Much of this site on a blue (type 1) copper domain-containing protein consists of β-strands, and that poses a particular chemical problem. A binder has to offer their backbone groups hydrogen bonds as good as those of water, while also covering the nonpolar side chains alongside and accommodating the acidic loops nearby.

The target sequence was: MAGKDNVEVLAMFPSTLHVKTGTTVSFAMSPLTGETHTATFGPAGYLKPLADSFNGPIPSPTAIYPSSPPGTPLTLNPASHGNGFANTGALDEDVTTPLPPGAKITFTKPGTYHYQCLIHPFMRGTVVVTG

The starting design, a 66-residue minibinder, was: VFYDPNDYGVIIDVPEELLRPVIAAAFRLVTGRDPDAIEVRGNVVTVTRDGRRTRNPITRRPRRRR

Folding the sequences together gives this model.
Amino acid sequence: MAGKDNVEVLAMFPSTLHVKTGTTVSFAMSPLTGETHTATFGPAGYLKPLADSFNGPIPSPTAIYPSSPPGTPLTLNPASHGNGFANTGALDEDVTTPLPPGAKITFTKPGTYHYQCLIHPFMRGTVVVTG
Amino acid sequence: VFYDPNDYGVIIDVPEELLRPVIAAAFRLVTGRDPDAIEVRGNVVTVTRDGRRTRNPITRRPRRRR
Repeated sequence: MAGKDNVEVLAMFPSTLHVKTGTTVSFAMSPLTGETHTATFGPAGYLKPLADSFNGPIPSPTAIYPSSPPGTPLTLNPASHGNGFANTGALDEDVTTPLPPGAKITFTKPGTYHYQCLIHPFMRGTVVVTG
Repeated sequence: VFYDPNDYGVIIDVPEELLRPVIAAAFRLVTGRDPDAIEVRGNVVTVTRDGRRTRNPITRRPRRRR
């Protein structure tokens, strides 16, 4: 049926990922997707206004752009940005956009790192870093 | 090159027709093993390995064509 072929499943797979300290995790859009997403880490109170900015005419630059300069690897530990914030920036698999289809984050300290899409806040995941 | 041997992956957003093969591939990439079962019931995907069940909440949306 045509409706089944036109459905996307908005989620992070796996929703919980276990890695060792120092691991680089790739956050990637699957092929044939039709949405823009972020993978954004940080405290809920900090992320809420960033997510809300997508409801207005101009999203926050902090919500749209990667939290590291171009060409600089994105690393994450509890002290990042002073509060544990890190953002992949907007990701899109569509090659006609200026957006990359993925981003990488290196986790440098043990901990449990919760993240979400800022555009679709119900899309959540967790990276558990040990060792 | 698709994979660095030290890379681990999270897949964001999946067309529904690819849901099972993408989840199986992601599970294998992370764990090195195939799951024993992938169950899709309502808005939850459950992956089973060695009696351990892992739940992945999902939300379905119409795919926007470009």

The structures and binding effects described here, however plausible, were computed and not measured.

In the starting model, the binder's first strand made backbone hydrogen bonds to two stretches of the target, around Val9 to Phe13 and Thr24 to Ala28. Its fifth strand paired with target Glu8 and Leu10, its helix lay against target Val9, Phe13 and Leu17, and its arginine-rich tail formed salt bridges with target Glu35, Asp92 and Asp94. Each mutant was made from the best design so far, which I call the baseline.

The first mutant combined L19G and R65E, and the bottom line was poorer predicted binding. In the binder's helix, Leu19 had rested against target Val9 and Phe13, and glycine made no lasting contact. Binder position 65, in the tail, had no steady partner with either charge. The loss of a nonpolar, helix-favoring side chain seemed the likelier cause, although the two substitutions were not separated.

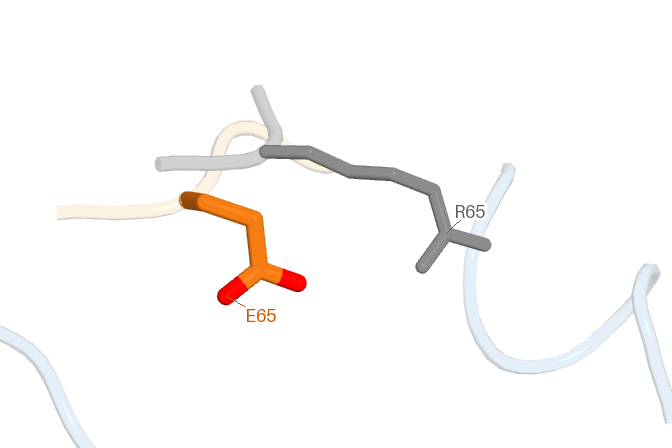
R65E, with the old binder laid onto the new pose and no target residue near enough to draw; close-ups show the old side chain in gray, the new one in orange and target residues in blue. Only one of the repeated predictions is pictured each time, with dashes for its possible hydrogen bonds; a bond that most other predictions lack is treated as absent in the text.

Our model suggested that E17S made little difference to recognition of the target. Glu17, in a binder loop, had sat close to the like-charged target Asp5, whereas serine had no stable contact. Any repulsion between the two acids was perhaps weak, or its relief was offset by the loss of a salt bridge from binder Asp7 to target Lys104. The substitution was not kept.

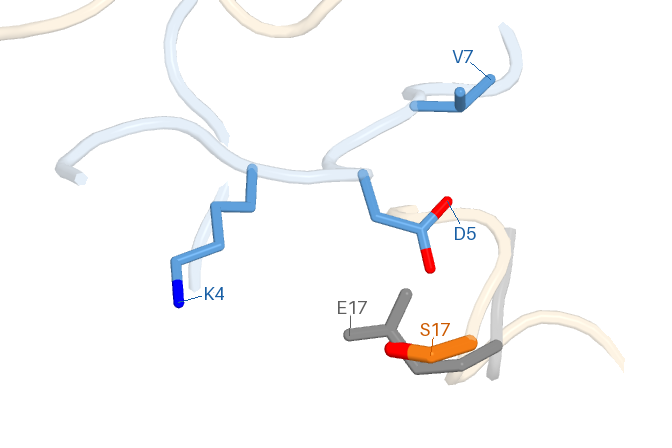
E17S, with target Lys4, Asp5 and Val7.

Relative to the baseline, Y8S was predicted to bind about the same. Tyr8, in the binder's first strand, had leaned on target Val19 and Thr23 and paired with the backbone of target Thr24 and Ser26. Serine kept only the pairing with Ser26. The ring apparently contributed little in this pose, and the starting design remained the baseline.

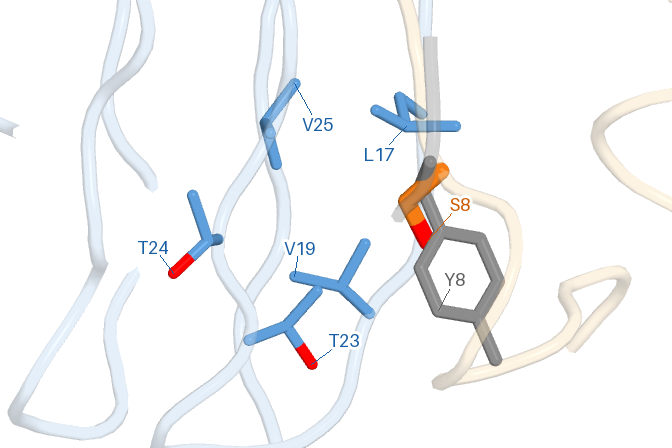
Y8S, with target Leu17, Val19, Thr23, Thr24 and Val25.

T59D, when placed in the baseline, seemed from the calculation to favor binding, and it was carried forward. The local contacts did not explain why, since both residues, in the binder's fifth strand, paired with the backbone of target Leu10 and lay against target Phe122. The pose shifted, however. Binder Asp4 reached target Leu17, and binder Asp7 exchanged its salt bridge for contact with target Thr23 and backbone pairing with Ser26, while binder Tyr8 left target Val19 and Thr23. The gain may have come from this reseating.

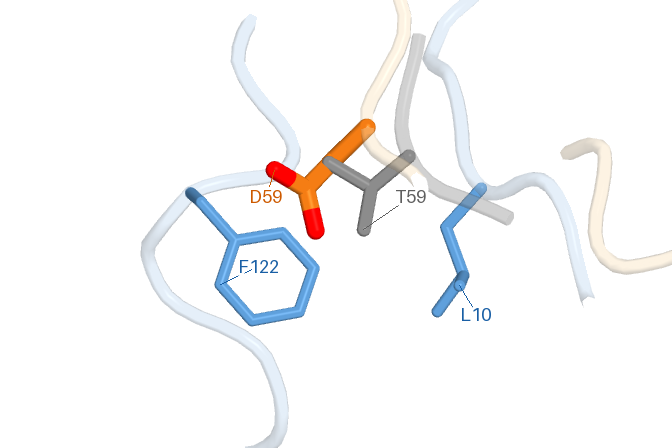
T59D, with target Leu10 and Phe122.

Versus that baseline, the mutant with D7P and V14A was predicted to bind better, and both substitutions were kept. In the loop before the binder's first strand, Pro7 retained the aspartate's contacts with target Thr23 and Ser26 and added target Val19. A nonpolar ring plausibly suited that valine better than a carboxylate, and it may also have stiffened the loop. Binder Ala14, within the strand, paired with the backbone of target Val9 just as valine had. Neither substitution could be credited alone.

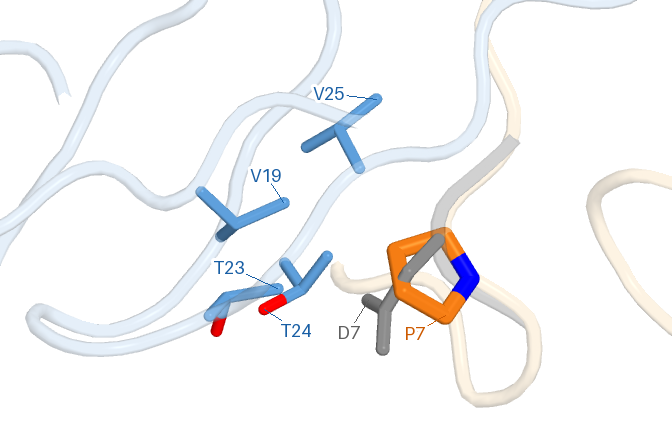
D7P, with target Val19, Thr23, Thr24 and Val25.

For binding to the target, F2R together with A14Q was computed to be strongly detrimental. Binder position 2 had no steady contact before or after, but Gln14 paired with target Val7 where alanine had paired with Val9. The pose moved, and binder Pro7 likewise changed its backbone partner from target Ser26 to Ala28. This looked like a slip in strand register, which either substitution could have set off.

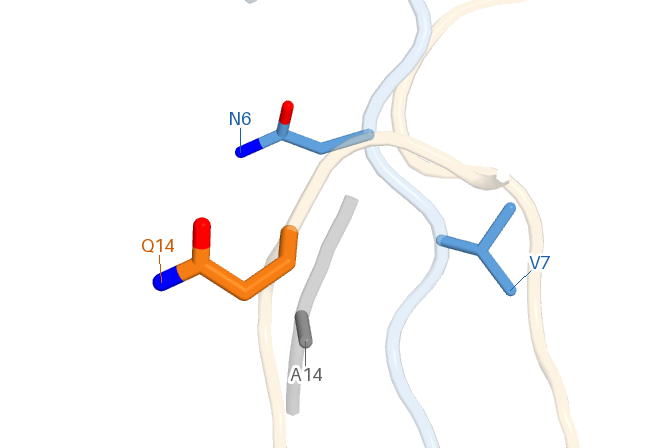
A14Q, with target Asn6 and Val7 and the old binder laid onto the new pose.

The bottom line on G9A was essentially unchanged predicted binding. This residue of the binder's first strand kept its backbone hydrogen bonds to target Ser26 and Ala28, and the new methyl group touched target Phe27. There seemed to be room for a small side chain but no clear reward for it, so glycine stayed.

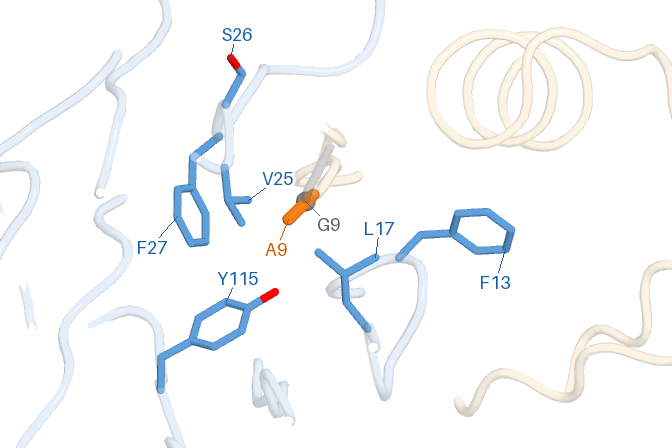
G9A, with target residues including Val25, Ser26 and Phe27.

Our model suggested that V10A with N56H hindered recognition of the target. In the binder's first strand, Ala10 still held target Phe13 but no longer reached target Ser30. In the fourth strand, Asn56 had hydrogen bonded to the backbone of target Met12 and Ser15, and histidine kept only the bond to Ser15. A compact amide may have fitted that stretch better than an imidazole, though the trimmed valine could equally have been responsible.

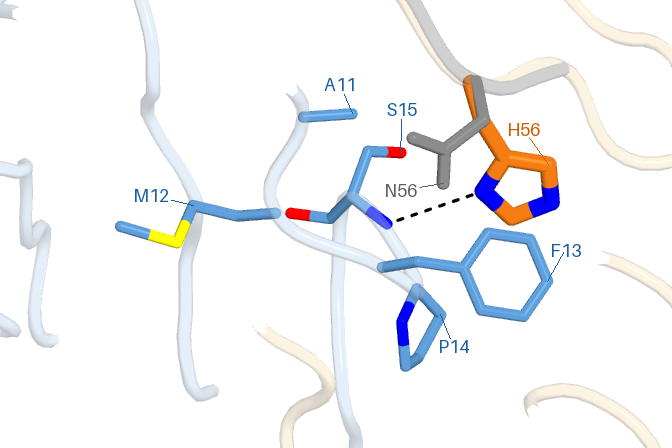
N56H, with target Ala11, Met12, Phe13, Pro14 and Ser15.

Relative to the baseline, A26G was expected to bind far worse. Ala26, in the binder's helix, had sat against target Phe13. Glycine instead made a backbone hydrogen bond to target Ser30, as did binder Val22, suggesting that the helix now lay differently. Removing the methyl group probably cost both helix stability and cover for the aromatic ring.

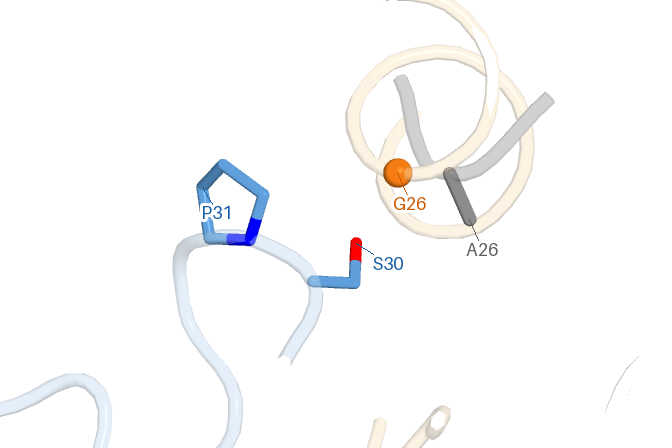
A26G, with target Ser30 and Pro31 and the old binder laid onto the new pose.

R55E appeared favorable to binding when modelled in the baseline, and it joined the retained substitutions. Arg55, in the binder's fourth strand, had only grazed target Ser15, whereas Glu55 hydrogen bonded to it through the backbone. Farther off, binder Tyr3 gained packing and a hydrogen bond with target Thr130, and binder Asp4 regained a contact with target Leu17 that had lapsed earlier. The glutamate formed no salt bridge with the target, so the charge reversal may have acted indirectly.

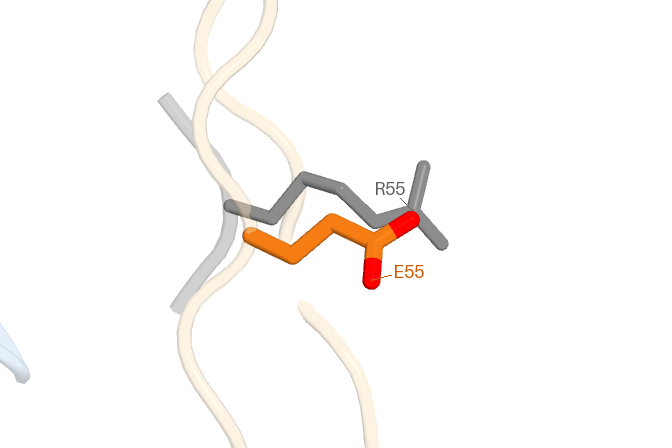
R55E, with no target residue near enough to draw.

Versus the new baseline, P15V with P57A bound far worse in the prediction. Binder Pro15, in the first strand, had only brushed target Val7, Glu8 and Leu32, and binder Pro57, in the fourth, had been similarly marginal at target Ala11 and Ser15. Neither replacement held a contact, the pose shifted, and binder Tyr3 came away from target Val19 and Lys20. One or both prolines may have mattered by restraining the backbone.

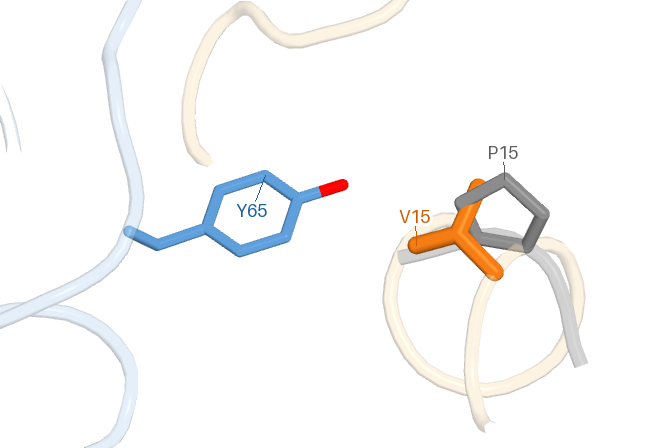
P15V, with target Tyr65 and the old binder laid onto the new pose.

For predicted binding, Y8Q was detrimental. Glutamine lay against target Ser26 as binder Tyr8 had, but binder Tyr3 lost target Thr130 and binder Asp4 lost target Leu17. Serine had been tolerated here in the starting design, so a general need for an aromatic ring seemed unlikely. The cost may have been specific to glutamine, or to the N-terminal contacts that had formed since.

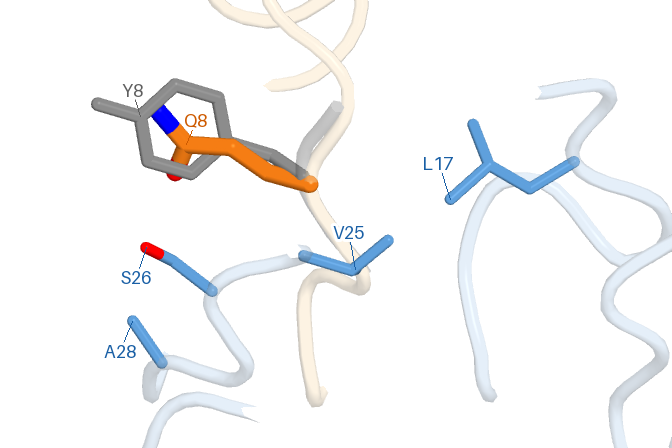
Y8Q, with target Leu17, Val25, Ser26 and Ala28.

The bottom line on P62Y was much poorer computed binding. Pro62, in the binder's fifth strand, had scarcely met target Asn6, while tyrosine settled against target Val7 and Val9. Yet binder Asp4 lost both target Leu17 and its backbone pairing with target His18. The added nonpolar contact apparently could not make up for those losses, or for giving up the proline's rigidity.

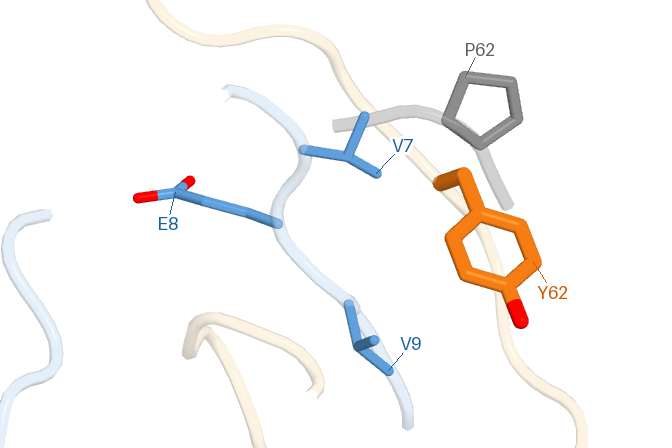
P62Y, with target Val7, Glu8 and Val9 and the old binder laid onto the new pose.

Our model suggested that combining E17S and V47S impaired recognition. Binder Ser17 replaced the like-charge encounter with a hydrogen bond to target Asp5, but Ser47, in the binder's third strand, hardly reached the target Phe13 that valine had covered. Since E17S alone had been neutral on an earlier baseline, the small polar side chain beside that ring was the likelier culprit.

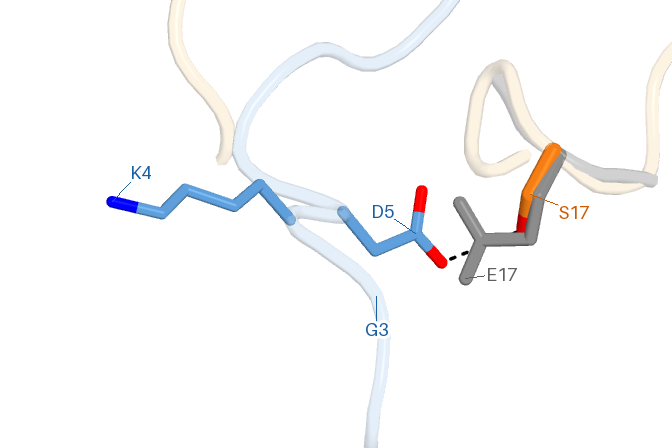
E17S, with target Gly3, Lys4 and Asp5.

Relative to the baseline, E55N was predicted to bind worse. The backbone hydrogen bond from binder position 55 to target Ser15 faded to a glancing contact, and binder Tyr3 let go of target Thr130. Asparagine thus resembled the original arginine, which suggested that the benefit of glutamate went beyond removing a positive charge.

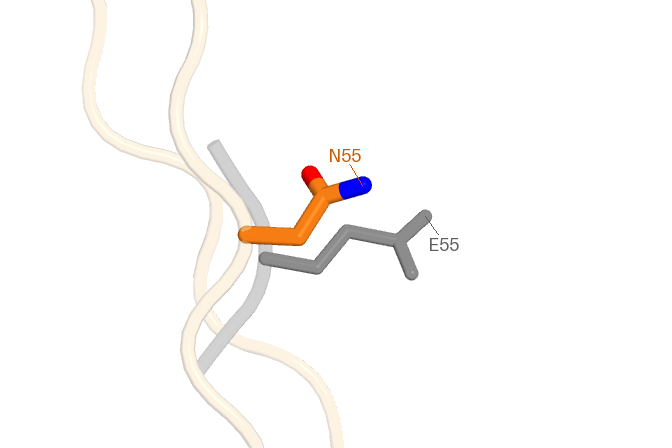
E55N, with no target residue near enough to draw.

N6L, when placed in the baseline, seemed highly unfavorable to modelled binding. Both residues, in the binder's N-terminal loop, only skimmed target Leu17. Binder Val10 lost its packing against target Phe13, but the contacts did not account for so large an effect.

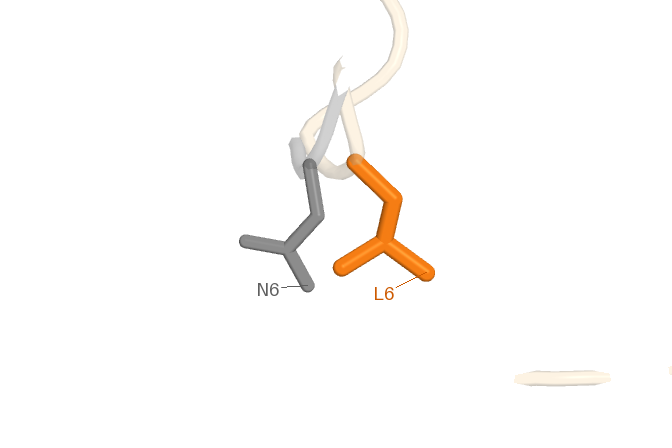
N6L, with no target residue near enough to draw.

Versus the baseline, A14I with the reversion D59T was computed to bind worse. Binder Ile14 kept its pairing with target Val9 and added contact with target Phe13, while binder Thr59 met target Leu10 and Phe122 as aspartate had. Binder Tyr3, however, lost target Val19 and Lys20. The result agreed with the earlier preference for aspartate, although the bulkier isoleucine may also have contributed.

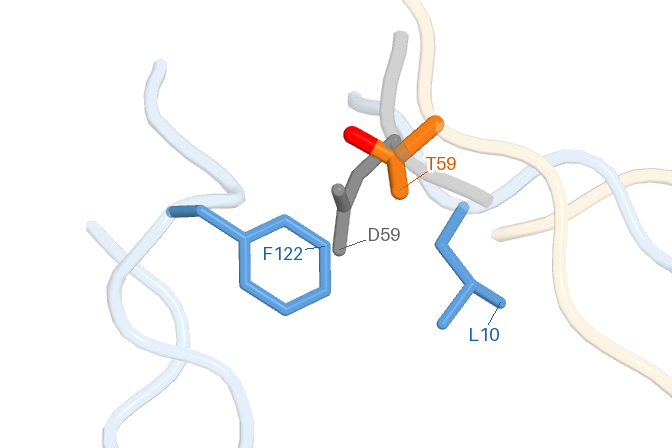
D59T, with target Leu10 and Phe122.

For binding to the target, D4N was predicted to be severely detrimental. Asp4, in the binder's N-terminal loop, had rested on target Leu17 and hydrogen bonded to the backbone of target His18 through both main chain and side chain. Asparagine kept none of this, and neighboring binder Tyr3 lost target Val19 and Thr130. The two side chains are nearly the same size, so the carboxylate, the stronger hydrogen bond acceptor, probably helped pin the loop.

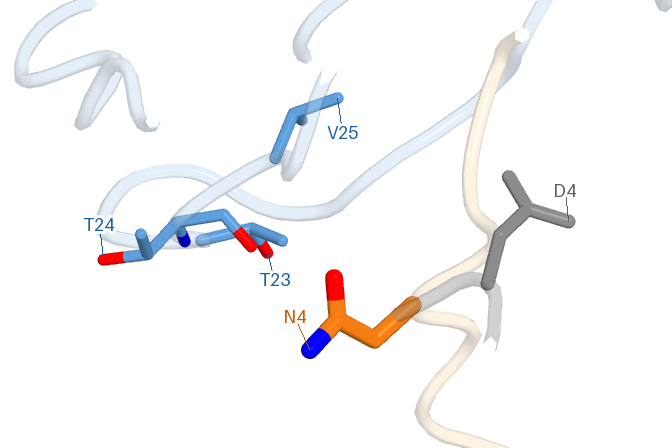
D4N, with target Thr23, Thr24 and Val25 and the old binder laid onto the new pose.

The bottom line on V47I was far poorer predicted binding. Isoleucine in the binder's third strand still touched target Phe13, but binder Val10 lost its packing on that residue and binder Asn56 lost its hydrogen bond to target Met12. The extra carbon may have crowded a closely fitted pocket, one that serine had perhaps underfilled.

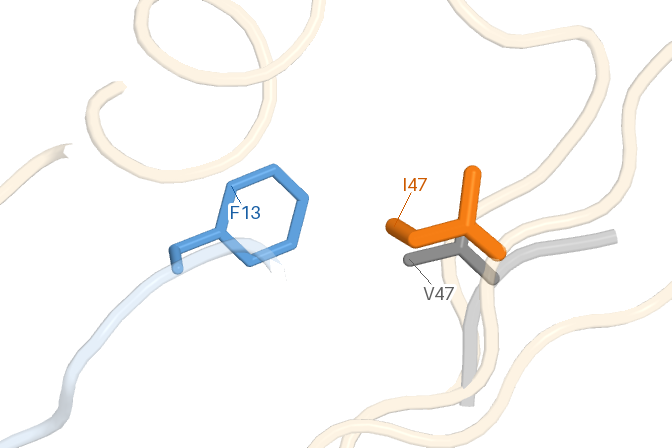
V47I, with target Phe13.

The best design overall carried D7P, V14A, R55E and T59D. It was predicted to bind far better than the start, and its interface was modelled with confidence.

Its sequence was: VFYDPNPYGVIIDAPEELLRPVIAAAFRLVTGRDPDAIEVRGNVVTVTRDGRRTENPIDRRPRRRR

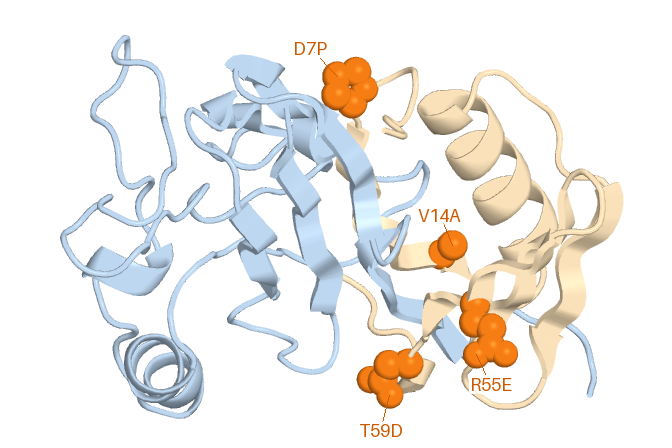
The whole final complex, with the target in pale blue, the binder in pale orange and the side chains that differ from the start as orange spheres.

Taken together, the predictions favored a binder held by backbone pairing in a consistent register. Binder Pro7, Gly9 and Ile11 followed target Ser26 to Ser30, binder Val10, Ile12, Ala14 and Glu16 followed target Phe13 back to Val7, and binder Asp59, Arg61 and Arg63 paired with target Leu10, Glu8 and Asn6. Target Phe13 was the nonpolar focus, apparently best enclosed by closely fitted side chains such as binder Val10, Ala26 and Val47, with the amide of binder Asn56 bonding to the adjacent target backbone. Binder Asp13 at target His37 and binder Arg66 at target Asp92 and Asp94 supplied further polar contacts, though neither was varied.

The predictions also favored acidic side chains at binder positions 4, 55 and 59, and an N-terminal loop seated with Asp4 on target His18 and the ring of Tyr3 against target Val19, Lys20 and Thr130. They argued against shrinking or enlarging the side chains around target Phe13, exchanging those acids for neutral residues, and replacing the binder's strand prolines merely because they made little contact.